# Fitting a helical minibinder to MntR

The site on MntR, a bacterial transcriptional regulator, poses a problem of mixed chemistry. Its helices present small and hydrophobic side chains among acidic and basic ones. A binder has to cover the nonpolar surface while leaving the nearby charges with either partners or access to water.

Target sequence: MTRPPAAHRPDEGVDAEIHAEAHHKTREARRTELVEDYVELIAELIDRDGEARQVEIARRLGVAQPTVAKMLKRLSEDGLVHQRPYRGIFLTEAGHRLAEACHSRHEIVEAFLRAIGVSDAVARHDAEGIEHHVSQETLDAFARHVAAQVN

Starting binder, 92 residues: DDDDERRRRFRQFRQLFYIAKTLFRAAKKGGGDASEEDLKILESLFEEAKNAVKHSSDEDDEEERRSIRTTLKTFKTVLKRARELLAARDAQ

Computed backbone of the complex, before any changes:
């Protein structure tokens, strides 16, 4: 190897700490995103099929059923779902509120992306990736921008 | 392709409703100070939402038609509440 390590970096220790913190925040955001994805999907399946079952959740999310079972236990401990021996998976009141918030957030983000010139298909796809990370202040600003263009 | 256009209009309708709900909640949270401009915006969103679904036909899914009717009723309630907040502000 003819090139030395990045010797021109003024402070590699500080850079490493910044990168470690960013990885921590990314993992926390991903965990929140997973919880919301599950709750939103469970609400969709109940609305569409009258029931939510682990097999279909696993299929839709592209994960193994044991992974779904672990997350359902976590969601139950968090007060978002509960399971009944013969009926499958249900949302609690808190789970329903979270699902509705996720739906609202998706629709606002998608509408904003279209308002700034993103195509329909790309806006829907990108909204799926963005919606879990948007603060209420940002959502309010997005909504105001879209509303201003309705006139 | 009429089905694609209908789905697009129904999606637009839903999006306008969620936008109106969010803006009303933000206006109410701001100390209950609904402005005349806020009300104008909500009224414009309501008219555009109605326009998006004004050609909903008997051939549409009955569940979709019921959803539209229910959503419009809720939207009118939001407008009524916004007018009440503005009237209360003006009385002070």
């Amino acid at each position: 190897m003819t090139r030395p390590p990045a010797a021109h970096r003024p402070d590699e220790g500080v850079d490493a700490e910044i990168h470690a913190e960013a990885h921590h925040k990314t993992r926390e955001a991903r965990r929140t995103e997973l919880v919301e994805d599950y709750v939103e999907l469970i609400a969709e399946l109940i609305d569409r099929d009258g029931e939510a079952r682990q097999v279909e959740i696993a299929r839709r999310l592209g994960v193994a059923q044991p992974t779904v079972a672990k997350m359902l236990k976590r969601l139950s401990e968090d007060g978002l779902v509960h399971q009944r021996p013969y009926r499958g998976i249900f949302l609690t009141e808190a789970g329903h509120r979270l699902a509705e918030a996720c739906h609202s957030r998706h629709e606002i983000v998608e509408a904003f992306l279209r308002a700034i010139g993103v195509s329909d298909a790309v806006a829907r796809h990108d909204a799926e990736g963005i919606e879990h990370h948007v603060s209420q202040e940002t959502l309010d600003a997005f909504a105001r921008h879209v509303a201003a263009q309705v006139n | 392709d009429d089905d694609d256009e209908r789905r697009r209009r129904f999606r637009q309708f839903r999006q306008l409703f969620y936008i109106a709900k969010t803006l009303f909640r933000a206006a109410k949270k701001g100390g209950g100070d609904a402005s005349e401009e806020d009300l104008k915006i909500l009224e414009s969103l309501f008219e555009e939402a109605k326009n998006a679904v004004k050609h909903s036909s008997d051939e549409d899914d009955e569940e979709e038609r019921r959803s539209i009717r229910t959503t419009l009723k809720t939207f009118k309630t939001v407008l009524k509440r916004a007018r009440e907040l503005l009237a209360a502000r003006d009385a002070q």

The binder lays helix 1 along the site, with helix 2 beside the target's C-terminal end. Every residue named here with a number below 100 is the binder's, and the rest are the target's. All structures and outcomes are computed, with each variant judged by a score for its modelled interface and none by experiment. Each is built on and compared with the best design so far, called the working design.

## 1. I19->V and E48->L

In helix 1, I19 rests against target A143 and V146, and in helix 2, E48 lies against V150. This variant shortens the first and makes the second hydrophobic.

Predicted binding is greatly reduced, and both changes are dropped. The model cannot place the binder reliably, so there are no new contacts to read. Valine may leave a gap, but either change could be responsible.

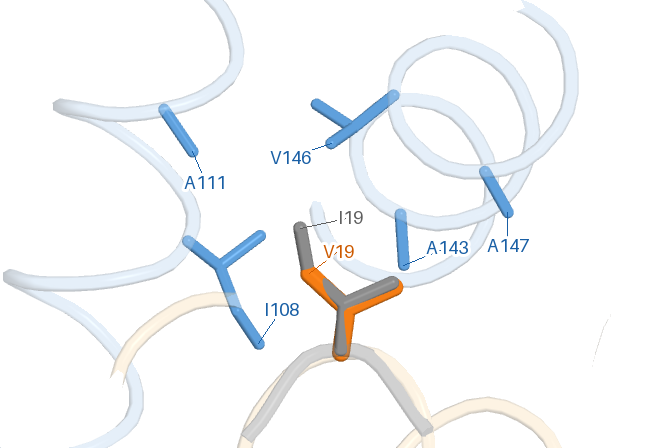
I19->V near target A143 and V146, with the old side chain gray, the new one orange and target residues blue. Dashes in these pictures mark polar contacts in a single prediction; the text follows the consensus of the predictions, so the two can differ.

## 2. R11->N and E48->F

R11 forms a salt bridge with target E110 and touches the like-charged R124. It becomes a shorter, neutral asparagine, while E48, beside V150, becomes aromatic.

The variant is far inferior by the score, with no dependable binding geometry. Asparagine cannot keep the salt bridge, though that cost cannot be separated from the effect of F48.

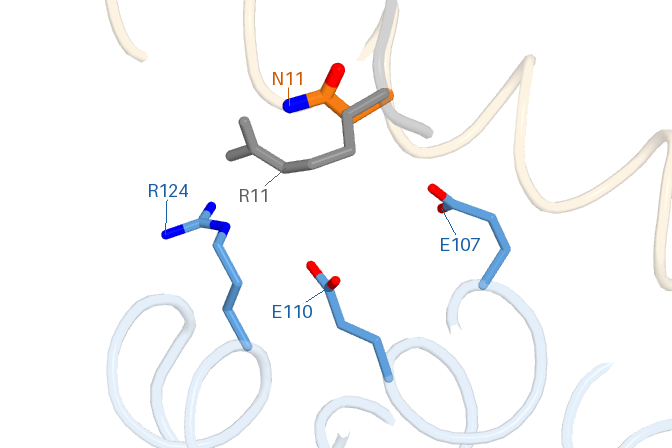
R11->N with target E107, E110 and R124.

## 3. L23->F

L23 sits against target A143 and R144. Phenylalanine keeps the position hydrophobic but adds a rigid ring.

This change alone sharply reduces predicted binding and leaves the binder's placement uncertain. The spot probably needs leucine's shape as well as its nonpolar character.

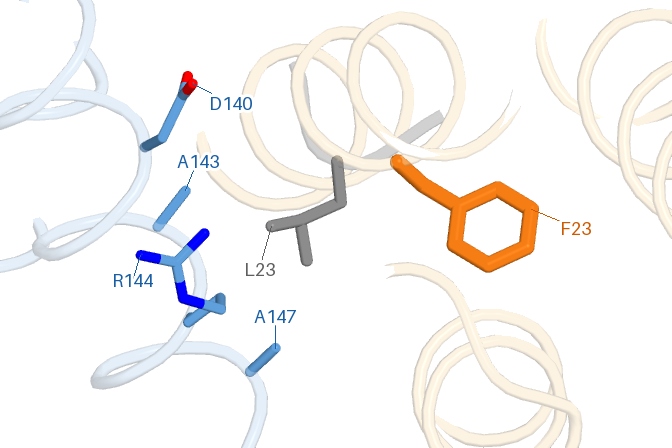
L23->F laid onto the earlier design's pose, with target D140, A143, R144 and A147.

## 4. Q15->H and L45->Y

Q15 hydrogen-bonds to target E107, E110 and R114 and also touches A111. L45, in helix 2, covers A147 and V150. Both receive rings.

Predicted binding falls steeply, and no trustworthy complex emerges. Histidine may not reproduce the geometry of glutamine's amide, or tyrosine may fit poorly in leucine's place.

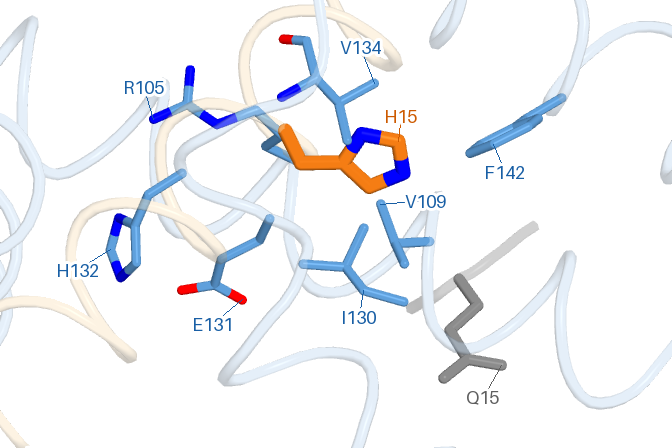
Q15->H laid onto the earlier design's pose, with target residues including R105, V109, E131 and H132.

## 5. L23->K, A26->G, I41->V and E48->I

L23 contacts target A143 and R144, and E48 contacts V150. A26 only grazes D140, as I41 does A147.

By the score, the combination is much inferior, and the model settles on no arrangement. Lysine brings a positive charge toward R144 and glycine tends to weaken helices, but neither can be singled out.

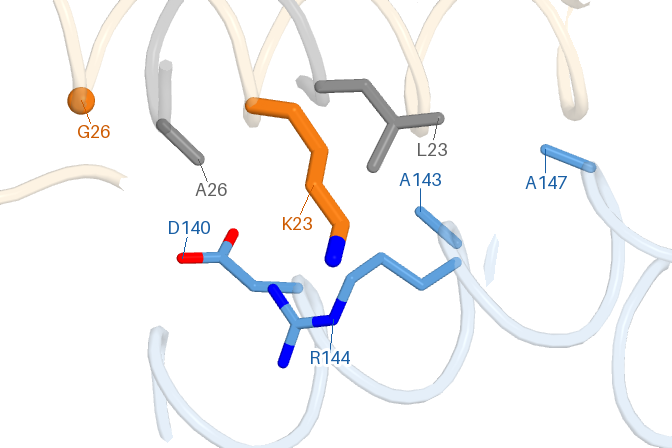
L23->K and A26->G laid onto the earlier design's pose, with target D140, A143, R144 and A147.

## 6. E48->M

Here the only change is at E48, next to target V150. Methionine offers similar reach without the charge.

Predicted binding is again greatly reduced, with no reliable docking. Position 48 therefore matters on its own, and may account for some of the earlier losses. The contact with V150 does not explain why. Perhaps glutamate keeps this edge solvated or stabilizes the binder itself.

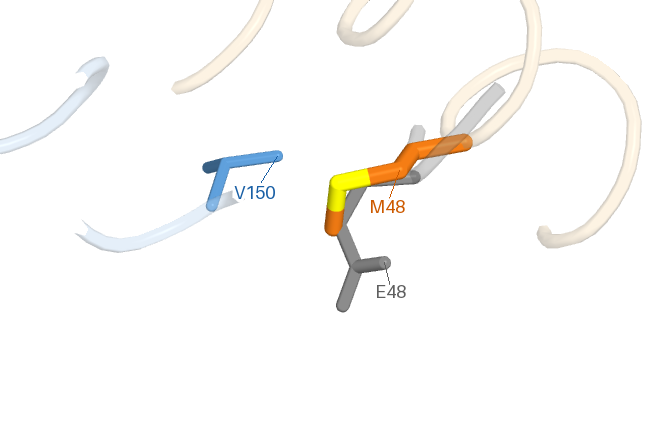
E48->M beside target V150.

## 7. Q15->A and L45->I

Alanine removes the amide that links Q15 to target E107, E110 and R114. Isoleucine shifts the branch point of L45, which lies over A147 and V150.

The result is far inferior by the score, and the complex is too uncertain to inspect. Lost hydrogen bonds are a plausible cause, although L45 has changed too.

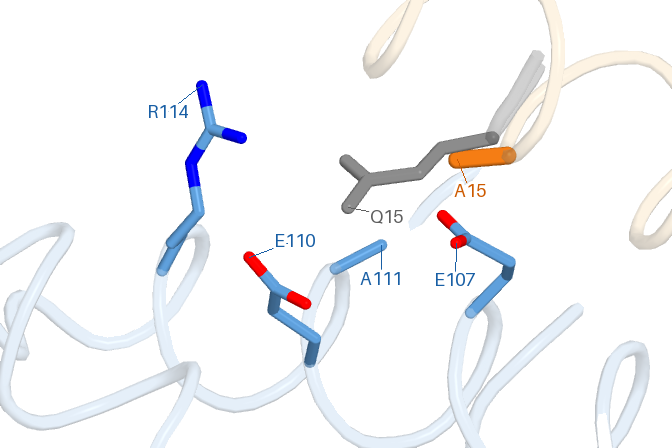
Q15->A with target E107, E110, A111 and R114.

## 8. K29->R

K29, farther along helix 1, has no consistent contact with the target. Arginine keeps its positive charge.

Predicted binding is improved, and this becomes the working design. R29 lies against target Q136 and forms a salt bridge with D140, while R11 loses its bridge to E110. Arginine's longer reach and broad guanidinium group probably let it engage a carboxylate that lysine misses.

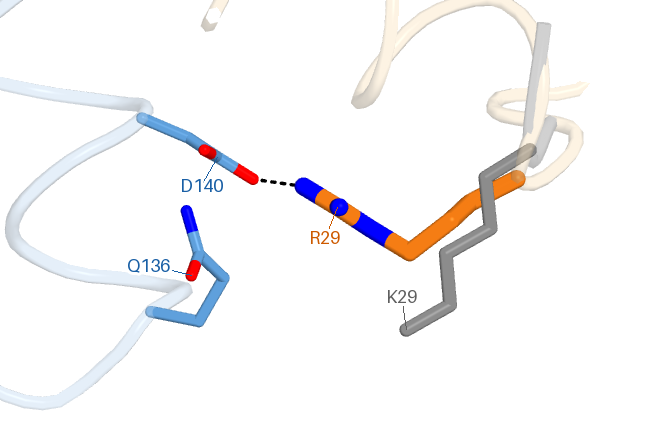
K29->R with target Q136 and D140.

## 9. Q12->D, T22->H, A26->M and S44->R

Q12 has no lasting target contact, and T22 now touches I108 and A143. A26 just brushes D140, while S44 scarcely reaches V150 and N151.

This variant is superior by the score, and all four changes are carried forward. D12 forms a salt bridge with target R114. H22 keeps threonine's contacts, reaches L139 and hydrogen-bonds to D140. M26 lies across D140 and R144, and R44 rests against V150 and N151.

Elsewhere, R11 pairs with target D120 and touches R114, and R8 also nears the like-charged R114. Added charge pairing and fuller coverage probably help, but the gain belongs to the set.

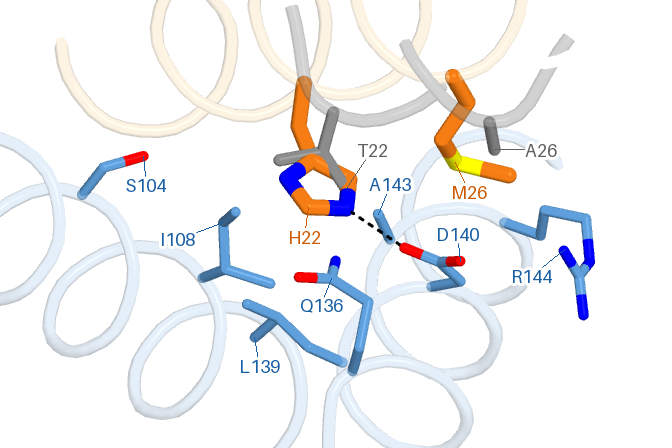
T22->H and A26->M with target residues including I108, L139, D140 and R144.

## 10. A34->I and F75->I

A34 lies in a binder loop and F75 in helix 3. Neither makes a steady contact with the target.

Predicted binding drops by a wide margin, so both changes are discarded. The isoleucines also stay off the target, yet the interface shifts. D38 gains a salt bridge with target R144 and I41 meets A147, while L23 leaves A143 and R11 moves away from R114 and R124. Altered packing within the binder may be repositioning its helices.

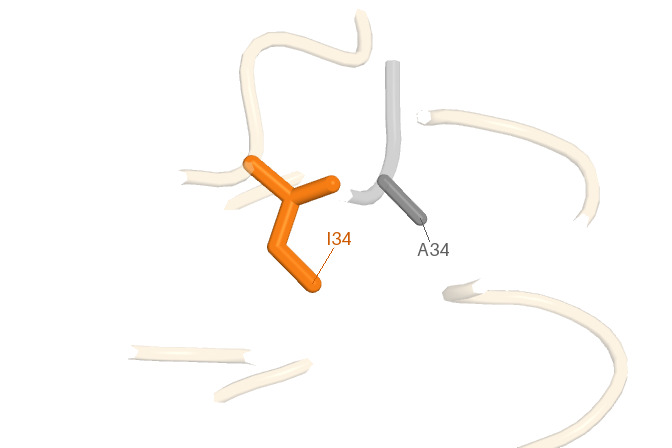
A34->I, with no target residue close enough to be drawn.

## 11. L16->I

L16, in helix 1, makes only glancing contact with target V150. Isoleucine has the same size but branches nearer the backbone.

The variant is inferior by the score and is set aside. I16 has no steady target contact, and a salt bridge between binder R25 and target E100 disappears. Beta-branching may disturb the helix or its packing.

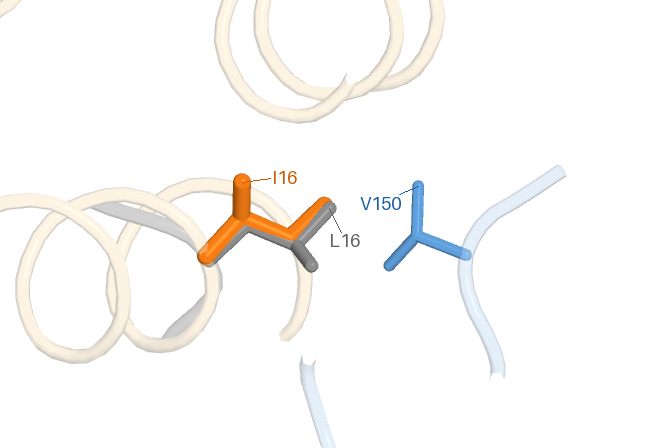
L16->I near target V150.

## 12. Q15->A, H22->K, M26->W and E48->L

These changes replace Q15's bonds to target E107, E110 and R114, and H22's fit among I108, L139, D140 and A143. They also alter M26, over D140 and R144, and E48, beside V150.

Predicted binding is heavily reduced, and no credible placement remains. Q15->A and E48->L both appear in earlier large losses, so this says little about K22 or W26 individually.

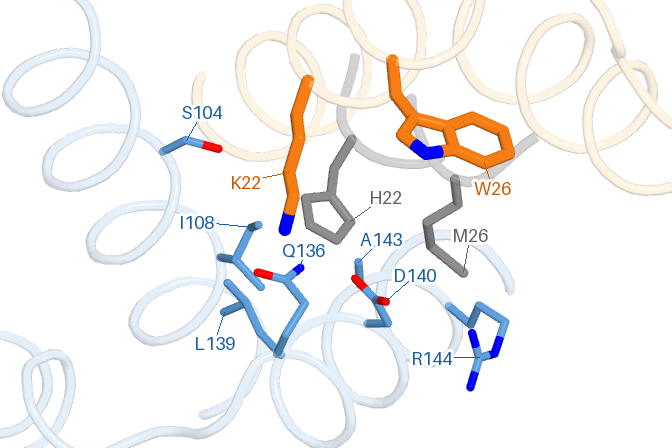
H22->K and M26->W with target residues including I108, D140, A143 and R144.

## 13. H22->N and R25->Q

H22 touches target I108, L139 and A143 and hydrogen-bonds to D140. R25 forms a salt bridge with E100. Both become amides.

Predicted binding is improved, and the pair enters the working design. N22 gives up L139 but keeps the other contacts and adds a hydrogen bond to target Q136. Q25 has no regular target partner. Binder Y18 switches its hydrogen bond from H103 to E100, and R8 loses both its proximity to R114 and a salt bridge with D120.

An amide may suit this boundary between polar and nonpolar surface, although either change could supply the gain.

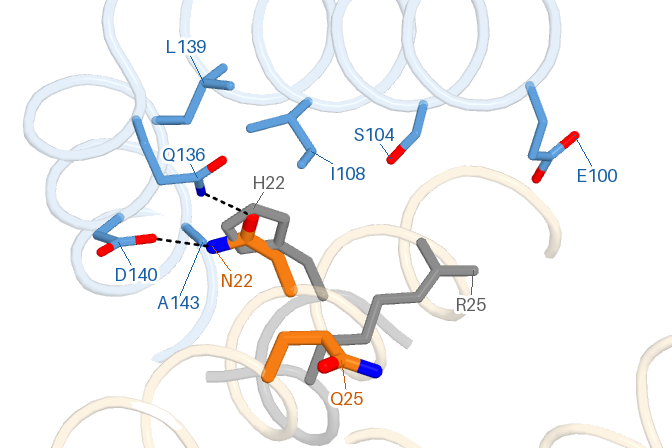
H22->N and R25->Q with target residues including E100, I108, Q136 and D140.

## 14. R14->Y and N22->Q

R14 forms a salt bridge with target E107. N22 bonds to Q136 and D140 while touching I108 and A143.

Predicted binding is essentially unchanged, so the working design stays. Y14 makes no steady target contact, whereas Q22 preserves asparagine's interactions and reaches L139. Either the R14 bridge contributes little, or the longer amide offsets its loss.

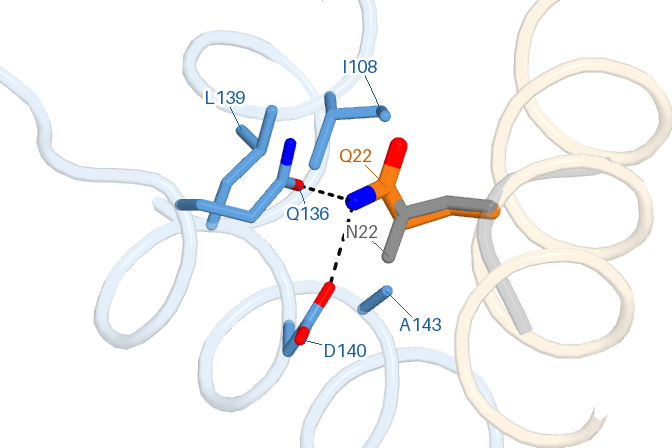
N22->Q with target I108, Q136, L139, D140 and A143.

## 15. N22->H and E48->G

Histidine returns in place of N22, the partner of target Q136 and D140. Glycine removes the side chain of E48, which lies against V150.

The score rates this variant inferior, and it is not kept. H22 regains L139 and holds D140 but loses the bond to Q136, and G48 loses V150. Elsewhere, R8 pairs with target D120 and I19 reaches A147. Losing the amide, the glutamate or both probably outweighs these additions.

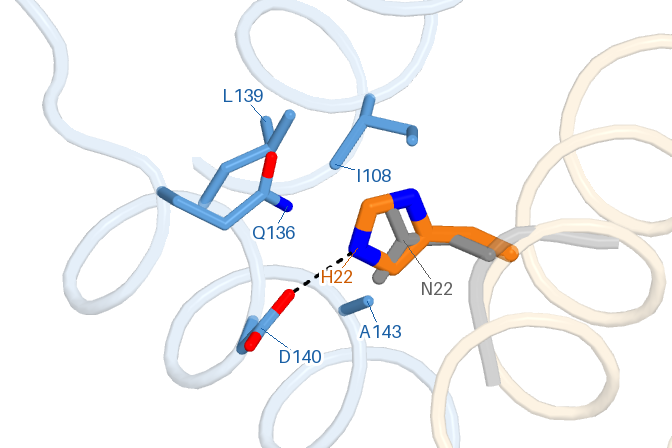
N22->H with target I108, Q136, L139, D140 and A143.

## What the target wants

The best design is variant 13, which differs from the start by Q12->D, T22->N, R25->Q, A26->M, K29->R and S44->R. Its predicted binding is far better than the start's, and its interface is modelled with confidence.

Final sequence: DDDDERRRRFRDFRQLFYIAKNLFQMAKRGGGDASEEDLKILERLFEEAKNAVKHSSDEDDEEERRSIRTTLKTFKTVLKRARELLAARDAQ

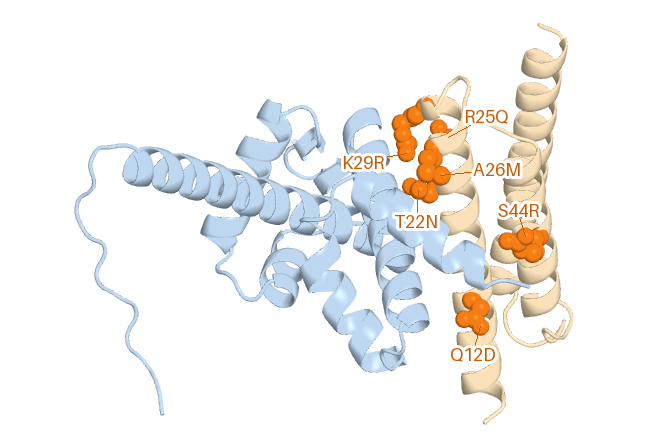
The final complex, with the target pale blue, the binder pale orange and side chains that differ from the start as orange spheres.

The predictions favor an aliphatic center, with binder I19, L23 and L45 covering target I108, A143, V146, A147 and V150. M26 and R44 extend this coverage with long, flexible side chains. Of these positions, only L23 is tested alone, and it prefers leucine to phenylalanine.

Around that center, the favored designs match polar groups to the target. Q15 bonds to E107, E110 and R114, and an amide at binder position 22 links Q136 and D140. Y18 and K21 engage E100, though neither is varied. R29 pairs with D140 and is the one gain traced to a single change. D12 and R11 pair with R114 and D120, while the salt bridges from R14 and R25 appear more expendable.

The predictions argue against replacing E48, especially with a hydrophobic residue, and against a ring at binder position 23 or beta-branching at 16. They also favor leaving Q15, A34 and F75 alone, although the evidence there comes only from combined changes.